# Designing a minibinder against a PAN domain-containing protein

The target is a PAN domain-containing protein from Alphaproteobacteria.

Target sequence: MRRLFHGTWLAAGMAVFAVQAGAEEQHCRFYPKAGLIASAYDIVGAEACKAACVETEGCAAWSYTPHNFRPETGPGWCRLMAAVDEEVDDDRDYCGRL

Starting binder, 91 residues: MEEALEKLKEYLKDPKHRKLFKKYFKKFKEQKKGQDPATAKNLFLDALMEVHIEAEDEESYELFQQIVQLTQNLSLEEFEEFIKKVKELVQ

The site combines strands, which carry target Arg29, Ser39, Thr65 and Trp77, with loops, which carry target Leu36, Tyr41 and the stretch from Pro66 to Arg70. The binder meets this mixed aromatic and polar surface with helices 3 and 4.

All structures and binding outcomes here come from prediction, not measurement. Each trial makes replacements in the reference, the best design so far. Residues belong to the binder unless marked as the target's.

## Trial 1: N42M/L45M

In helix 3, Asn42 contacts target Lys33 and Leu36 and hydrogen-bonds to the former's backbone, while Leu45 grazes target Leu36 and Trp77. The variant's predicted binding underperforms the reference.

The binder shifts: Met42 retains only target Leu36, Met45 finds no stable partner, and Asp46 loses its salt bridge to target Arg79. The lost polar contacts may explain the decline.

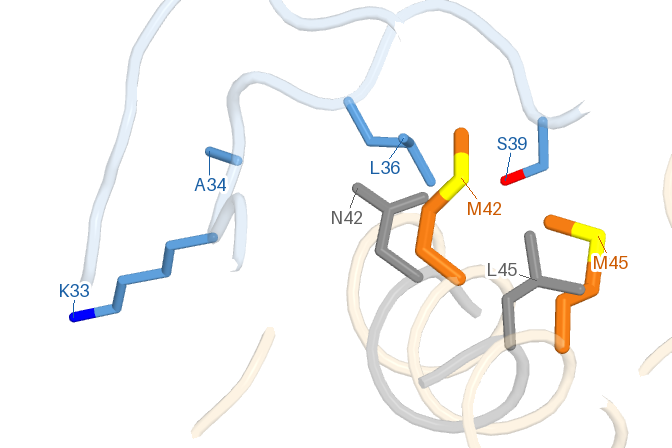
N42M/L45M, with old side chains in gray, new ones in orange, and target Lys33, Leu36 and Ser39 in blue. The close-ups each come from a single predicted structure, whose polar contacts are dashed; the discussion ignores those that don't recur across predictions.

## Trial 2: N42M/Q65Y

Asn42, bonded to the backbone of target Lys33, now changes alongside Gln65, which rests against target Tyr41 from helix 4. Introducing the pair lowers predicted affinity.

The variant cannot be placed reliably on the target, so contacts offer no explanation.

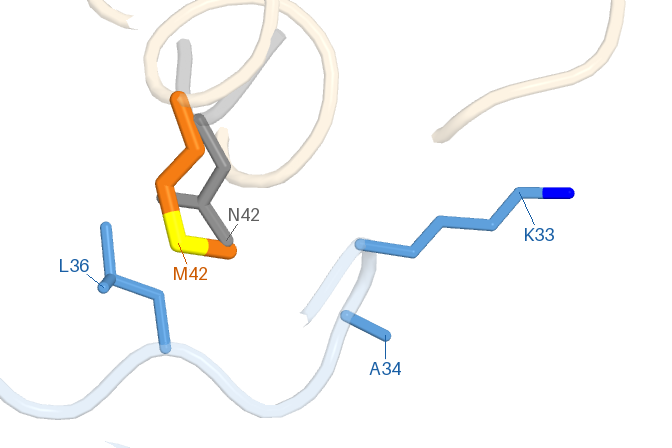
N42M laid onto the earlier design's pose, near target Lys33, Ala34 and Leu36.

## Trial 3: H52A/I53V

In helix 3, His52 lies against target Tyr41 and Trp77, hydrogen-bonding to that tyrosine and, through its backbone, to target Asn68. Ile53 contacts target Thr65. The computed call is strongly favorable, and this variant becomes the reference.

Ala52 makes little contact, while Val53 keeps target Thr65 and takes over the backbone bond to target Asn68. The binder moves, and Asn42 trades its bond to target Lys33 for bonds to target Ser39. Reduced bulk plausibly lets the helix settle better, though neither replacement can be credited alone.

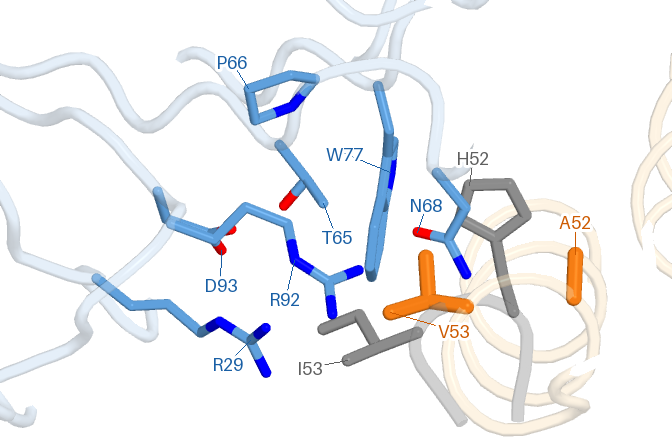
H52A/I53V near target Thr65, Asn68 and Trp77.

## Trial 4: L45M/E56N

Leu45 now sits against target Tyr41, and Glu56, in the loop after helix 3, brushes target Phe69. The variant outperforms the reference in modelled binding, and both replacements carry forward.

Met45 stays on target Tyr41, Asn56 hydrogen-bonds to target Asn68, and Glu50 gains a salt bridge to target Arg29. These added polar links probably help.

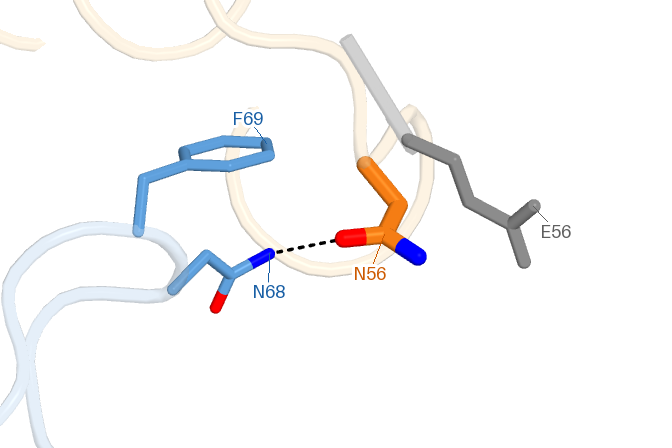
E56N beside target Asn68 and Phe69.

## Trial 5: N42M/D57T/Q65Y

Asn42 contacts target Leu36 and Ala38 and hydrogen-bonds to target Ser39 and Tyr41. Loop residue Asp57 skims target Phe69, and Gln65 bonds to the backbone of target Pro75. Introducing the three replacements sharply lowers expected affinity.

Met42 lies along target Leu36, Ile37 and Ala38, Thr57 remains peripheral, and Tyr65 meets target Tyr41. In this combination, new packing apparently fails to repay the lost hydrogen bonds.

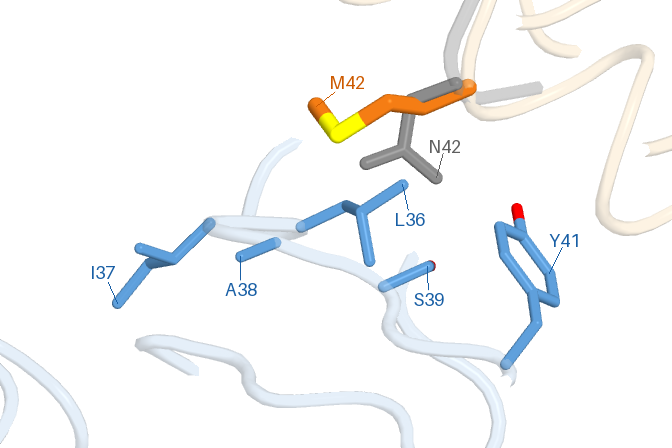
N42M near target Leu36, Ile37, Ala38 and Ser39.

## Trial 6: N42Y/V53S

Asn42 bonds to target Ser39 and Tyr41, and the Val53 backbone to target Asn68. The predicted effect on binding is strongly unfavorable.

Tyr42 covers target Ala38 and Ser39 and makes a backbone bond to target Tyr41. The bonds to target Ser39 disappear, and neither Ser53 nor Asn56 bonds to target Asn68, suggesting a looser hold at both ends of the interface.

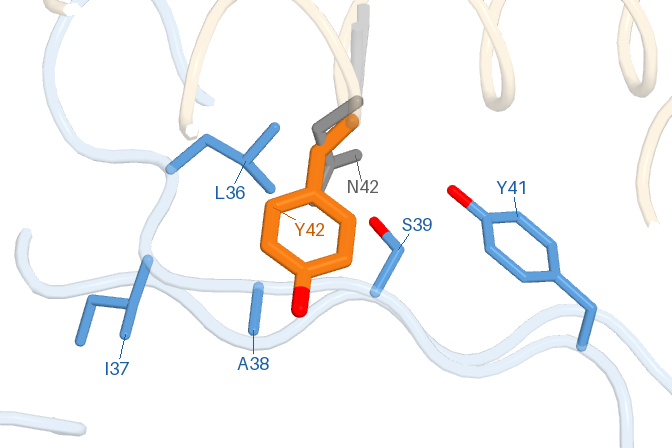
N42Y near target Ala38, Ser39 and Tyr41.

## Trial 7: V53L/Q72Y

Val53 makes its backbone bond to target Asn68, while Gln72, just beyond helix 4, touches target Tyr41. Predicted binding falls far below the reference.

No dependable arrangement emerges. Both side chains grow, but crowding is only a guess.

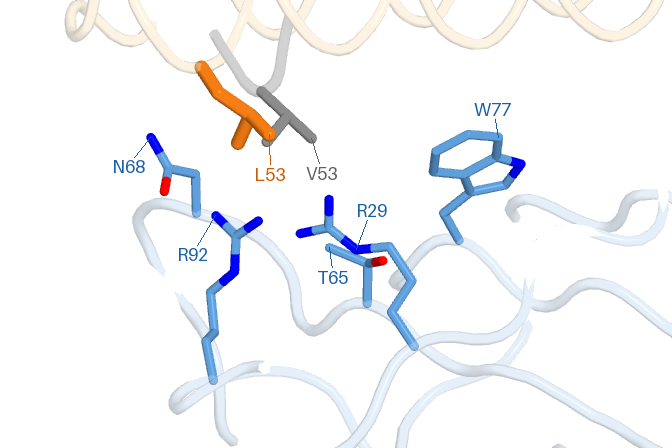
V53L near target Thr65, Asn68 and Trp77.

## Trial 8: L43I/D57S

Leu43 in helix 3 leans on target Leu36, and Asp57 lightly touches target Phe69. Introducing the pair greatly lowers computed affinity.

Ser57 is similarly peripheral, but Ile43 loses steady contact. Isoleucine branches nearer the backbone than leucine and may not reach the same surface.

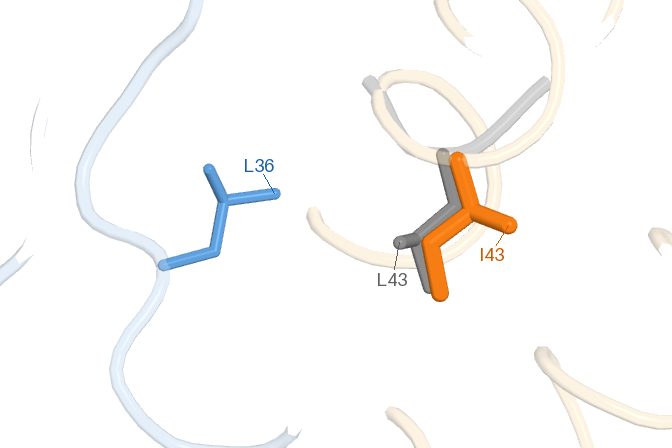
L43I and target Leu36.

## Trial 9: N42M/M45I

Asn42 bonds to target Ser39 and Tyr41, and Met45 rests on the same tyrosine. The modelled call is strongly unfavorable.

Met42 touches only target Leu36, and Ile45 contacts target Trp77 instead. Both positions let go of target Tyr41, a likely cost.

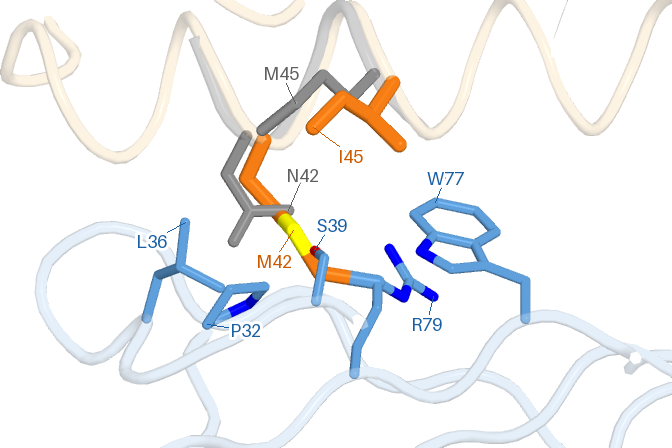
N42M/M45I near target Leu36, Ser39 and Trp77, with the old binder laid onto the new pose.

## Trial 10: V53I/D57N/Y61E

Val53 bonds to target Asn68, Asp57 grazes target Phe69, and Tyr61 in helix 4 spans target His67, Asn68 and Phe69. The variant's predicted binding greatly underperforms the reference.

Ile53 contacts target Thr65 and Trp77, Asn57 stays marginal, and Glu61 keeps the tyrosine's partners while bonding to target Asn68. However, the Glu50 salt bridge and Asn56 hydrogen bond vanish, which may outweigh the local gains.

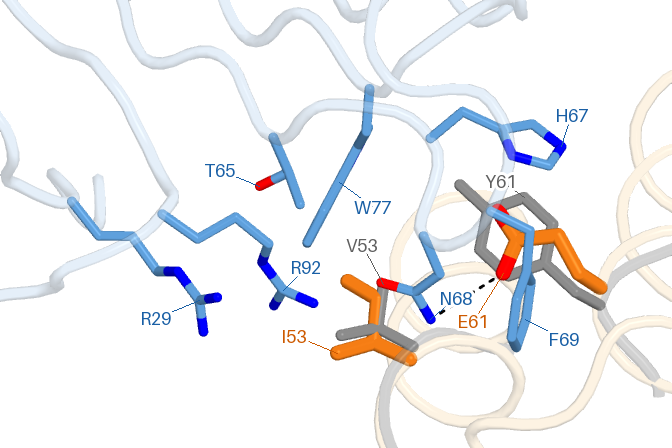
V53I/Y61E near target Thr65, His67, Asn68, Phe69 and Trp77.

## Trial 11: V53A/N56A

Both old residues bond to target Asn68, Val53 through its backbone. Introducing the alanines lowers predicted affinity steeply.

Ala53 preserves the backbone bond, but Ala56 merely brushes target Phe69. Losing the Asn56 amide is a plausible cause, although reduced bulk at position 53 could also matter.

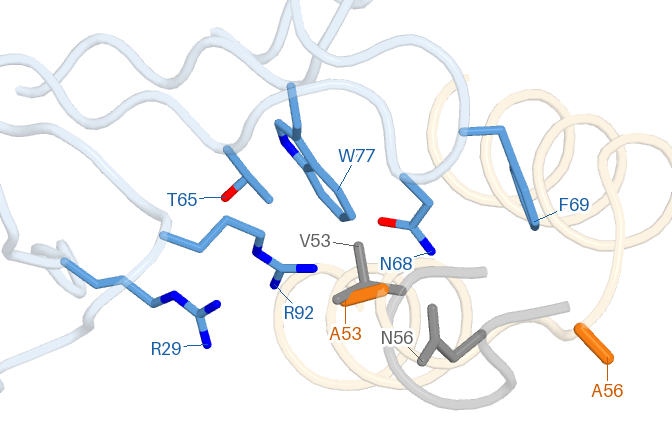
V53A/N56A near target Thr65, Asn68 and Phe69.

## Trial 12: N56Q/Y61T

Asn56 bonds to target Asn68, and Tyr61 covers that residue and its neighbors. The computed verdict is heavily unfavorable.

Gln56 makes only glancing contacts. Thr61 bonds to target Asn68 but packs only against target Phe69, and the backbone bond passes from Val53 to Ala52. A longer amide and a missing ring seem to fit this target loop poorly.

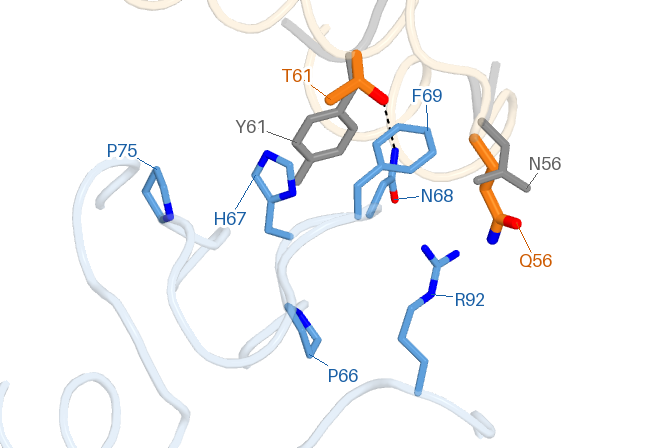
N56Q/Y61T near target His67, Asn68, Phe69 and Arg92.

## Trial 13: M49I/E50M

In helix 3, Met49 contacts target Tyr41 and Trp77, while Glu50 touches that tryptophan and pairs with target Arg29. Modelled binding trails the reference by a wide margin.

The complex is too uncertain to interpret, although neutral Met50 necessarily gives up the salt bridge.

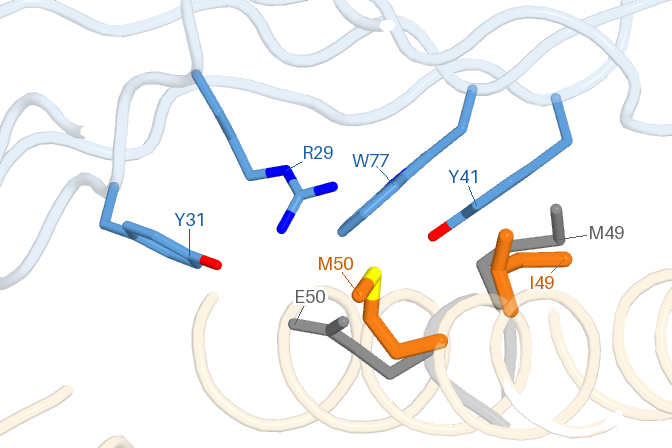
M49I/E50M near target Arg29, Tyr41 and Trp77.

## Trial 14: N42Q/N56E

Asn42 bonds to target Ser39 and Tyr41, and Asn56 to target Asn68. Introducing these longer side chains greatly reduces expected affinity.

Gln42 touches target Ala38 and bonds only to the backbone of target Ser39, while Glu56 loses the bond to target Asn68. Hydrogen bonds depend on geometry, so an extra methylene may be enough to misplace them.

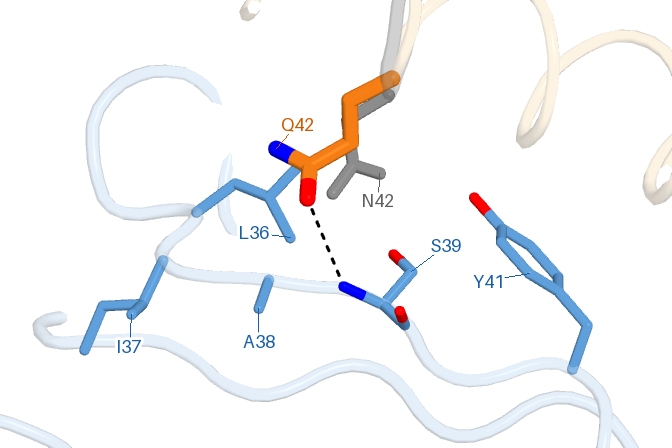
N42Q near target Ala38, Ser39 and Tyr41.

## Trial 15: Y61E/Q72M

Tyr61 lies across target His67 to Phe69, and Gln72 contacts target Tyr41. The predicted call is strongly unfavorable.

Glu61 bonds to target Asn68 and touches its neighbors, but Met72 scarcely reaches target Tyr41. Val53 cedes its backbone bond to Ala52. As in trial 10, the Glu50 salt bridge breaks, hinting that Glu61 disturbs the wider interface.

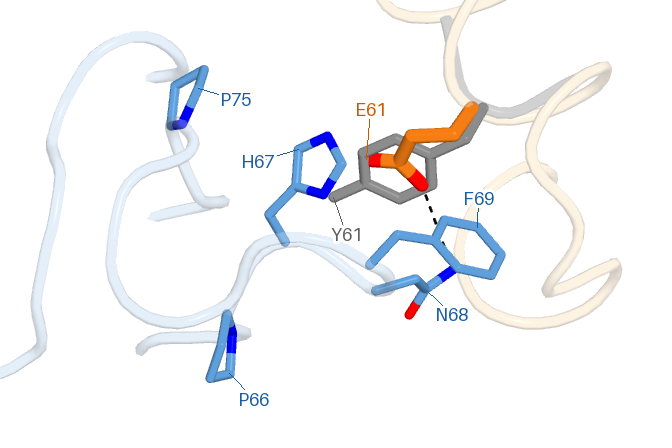
Y61E near target His67, Asn68 and Phe69.

## Trial 16: M49I/N56H

Met49 rests against target Tyr41 and Trp77, and Asn56 bonds to target Asn68. The variant's computed binding is far below the reference.

Again no trustworthy complex results. Trial 13 shares M49I, so rigid, branched isoleucine may suit these rings poorly, but it is never tested alone.

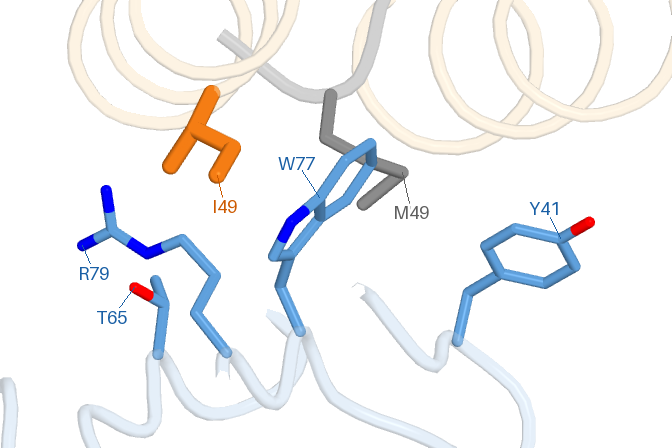
M49I near target Tyr41 and Trp77.

## Trial 17: F21V/T39F/N42M

Phe21 in helix 2 and Thr39 in helix 3 have no lasting target contact. Asn42 touches target Leu36 and Ala38 and bonds to target Ser39 and Tyr41. Introducing the three replacements raises predicted affinity, and all are kept.

Val21 remains off the interface, while Phe39 reaches target Leu36. Met42 lies against target Leu36, Ala38 and Ser39, its backbone bonding to target Tyr41. Every earlier variant containing N42M loses, so context appears to matter: Phe39 may complete a hydrophobic patch with Met42, though an indirect effect of Val21 remains possible.

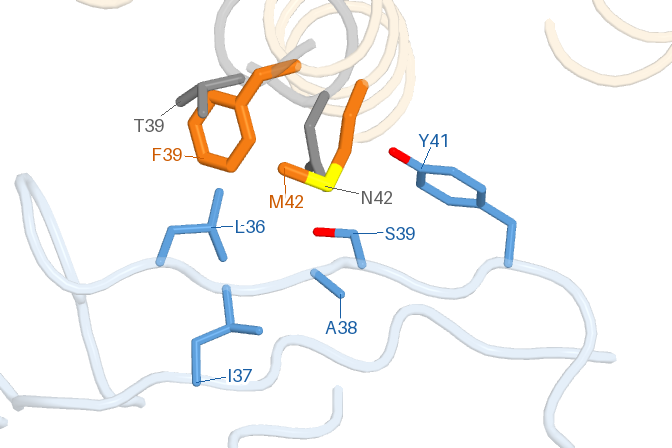
T39F/N42M near target Leu36, Ala38, Ser39 and Tyr41.

## What the target favors

The best design comes from trial 17. It carries F21V/T39F/N42M/L45M/H52A/I53V/E56N and is predicted to bind far better than the start.

Final sequence: MEEALEKLKEYLKDPKHRKLVKKYFKKFKEQKKGQDPAFAKMLFMDALMEVAVEANDEESYELFQQIVQLTQNLSLEEFEEFIKKVKELVQ

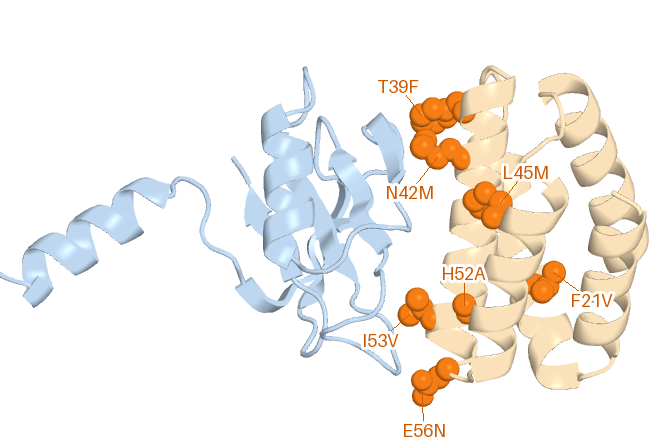
The final complex, with the target pale blue, the binder pale orange and side chains that differ from the start as orange spheres.

The predictions favor a nonpolar center, with flexible Met45 and Met49 and aromatic Phe64 against target Tyr41, and Met49 also on target Trp77. Beside them, Asp46 hydrogen-bonds to target Ser39, Tyr41 and Trp77, and Glu50 pairs with target Arg29.

Around target Asn68, they favor compact Ala52 and Val53, the short amide of Asn56 and the broad ring of Tyr61, with Glu58 bridging to target Arg70. Around target Leu36, they favor keeping Leu43 and using either hydrogen-bonding Asn42 or, better, Met42 accompanied by Phe39 and Val21.

They disfavor combinations that put isoleucine at 43, 45 or 49, remove the ring at 61, or replace Val53 or Asn56. Since every trial changes several residues, these preferences are best read in the context of their accompanying replacements.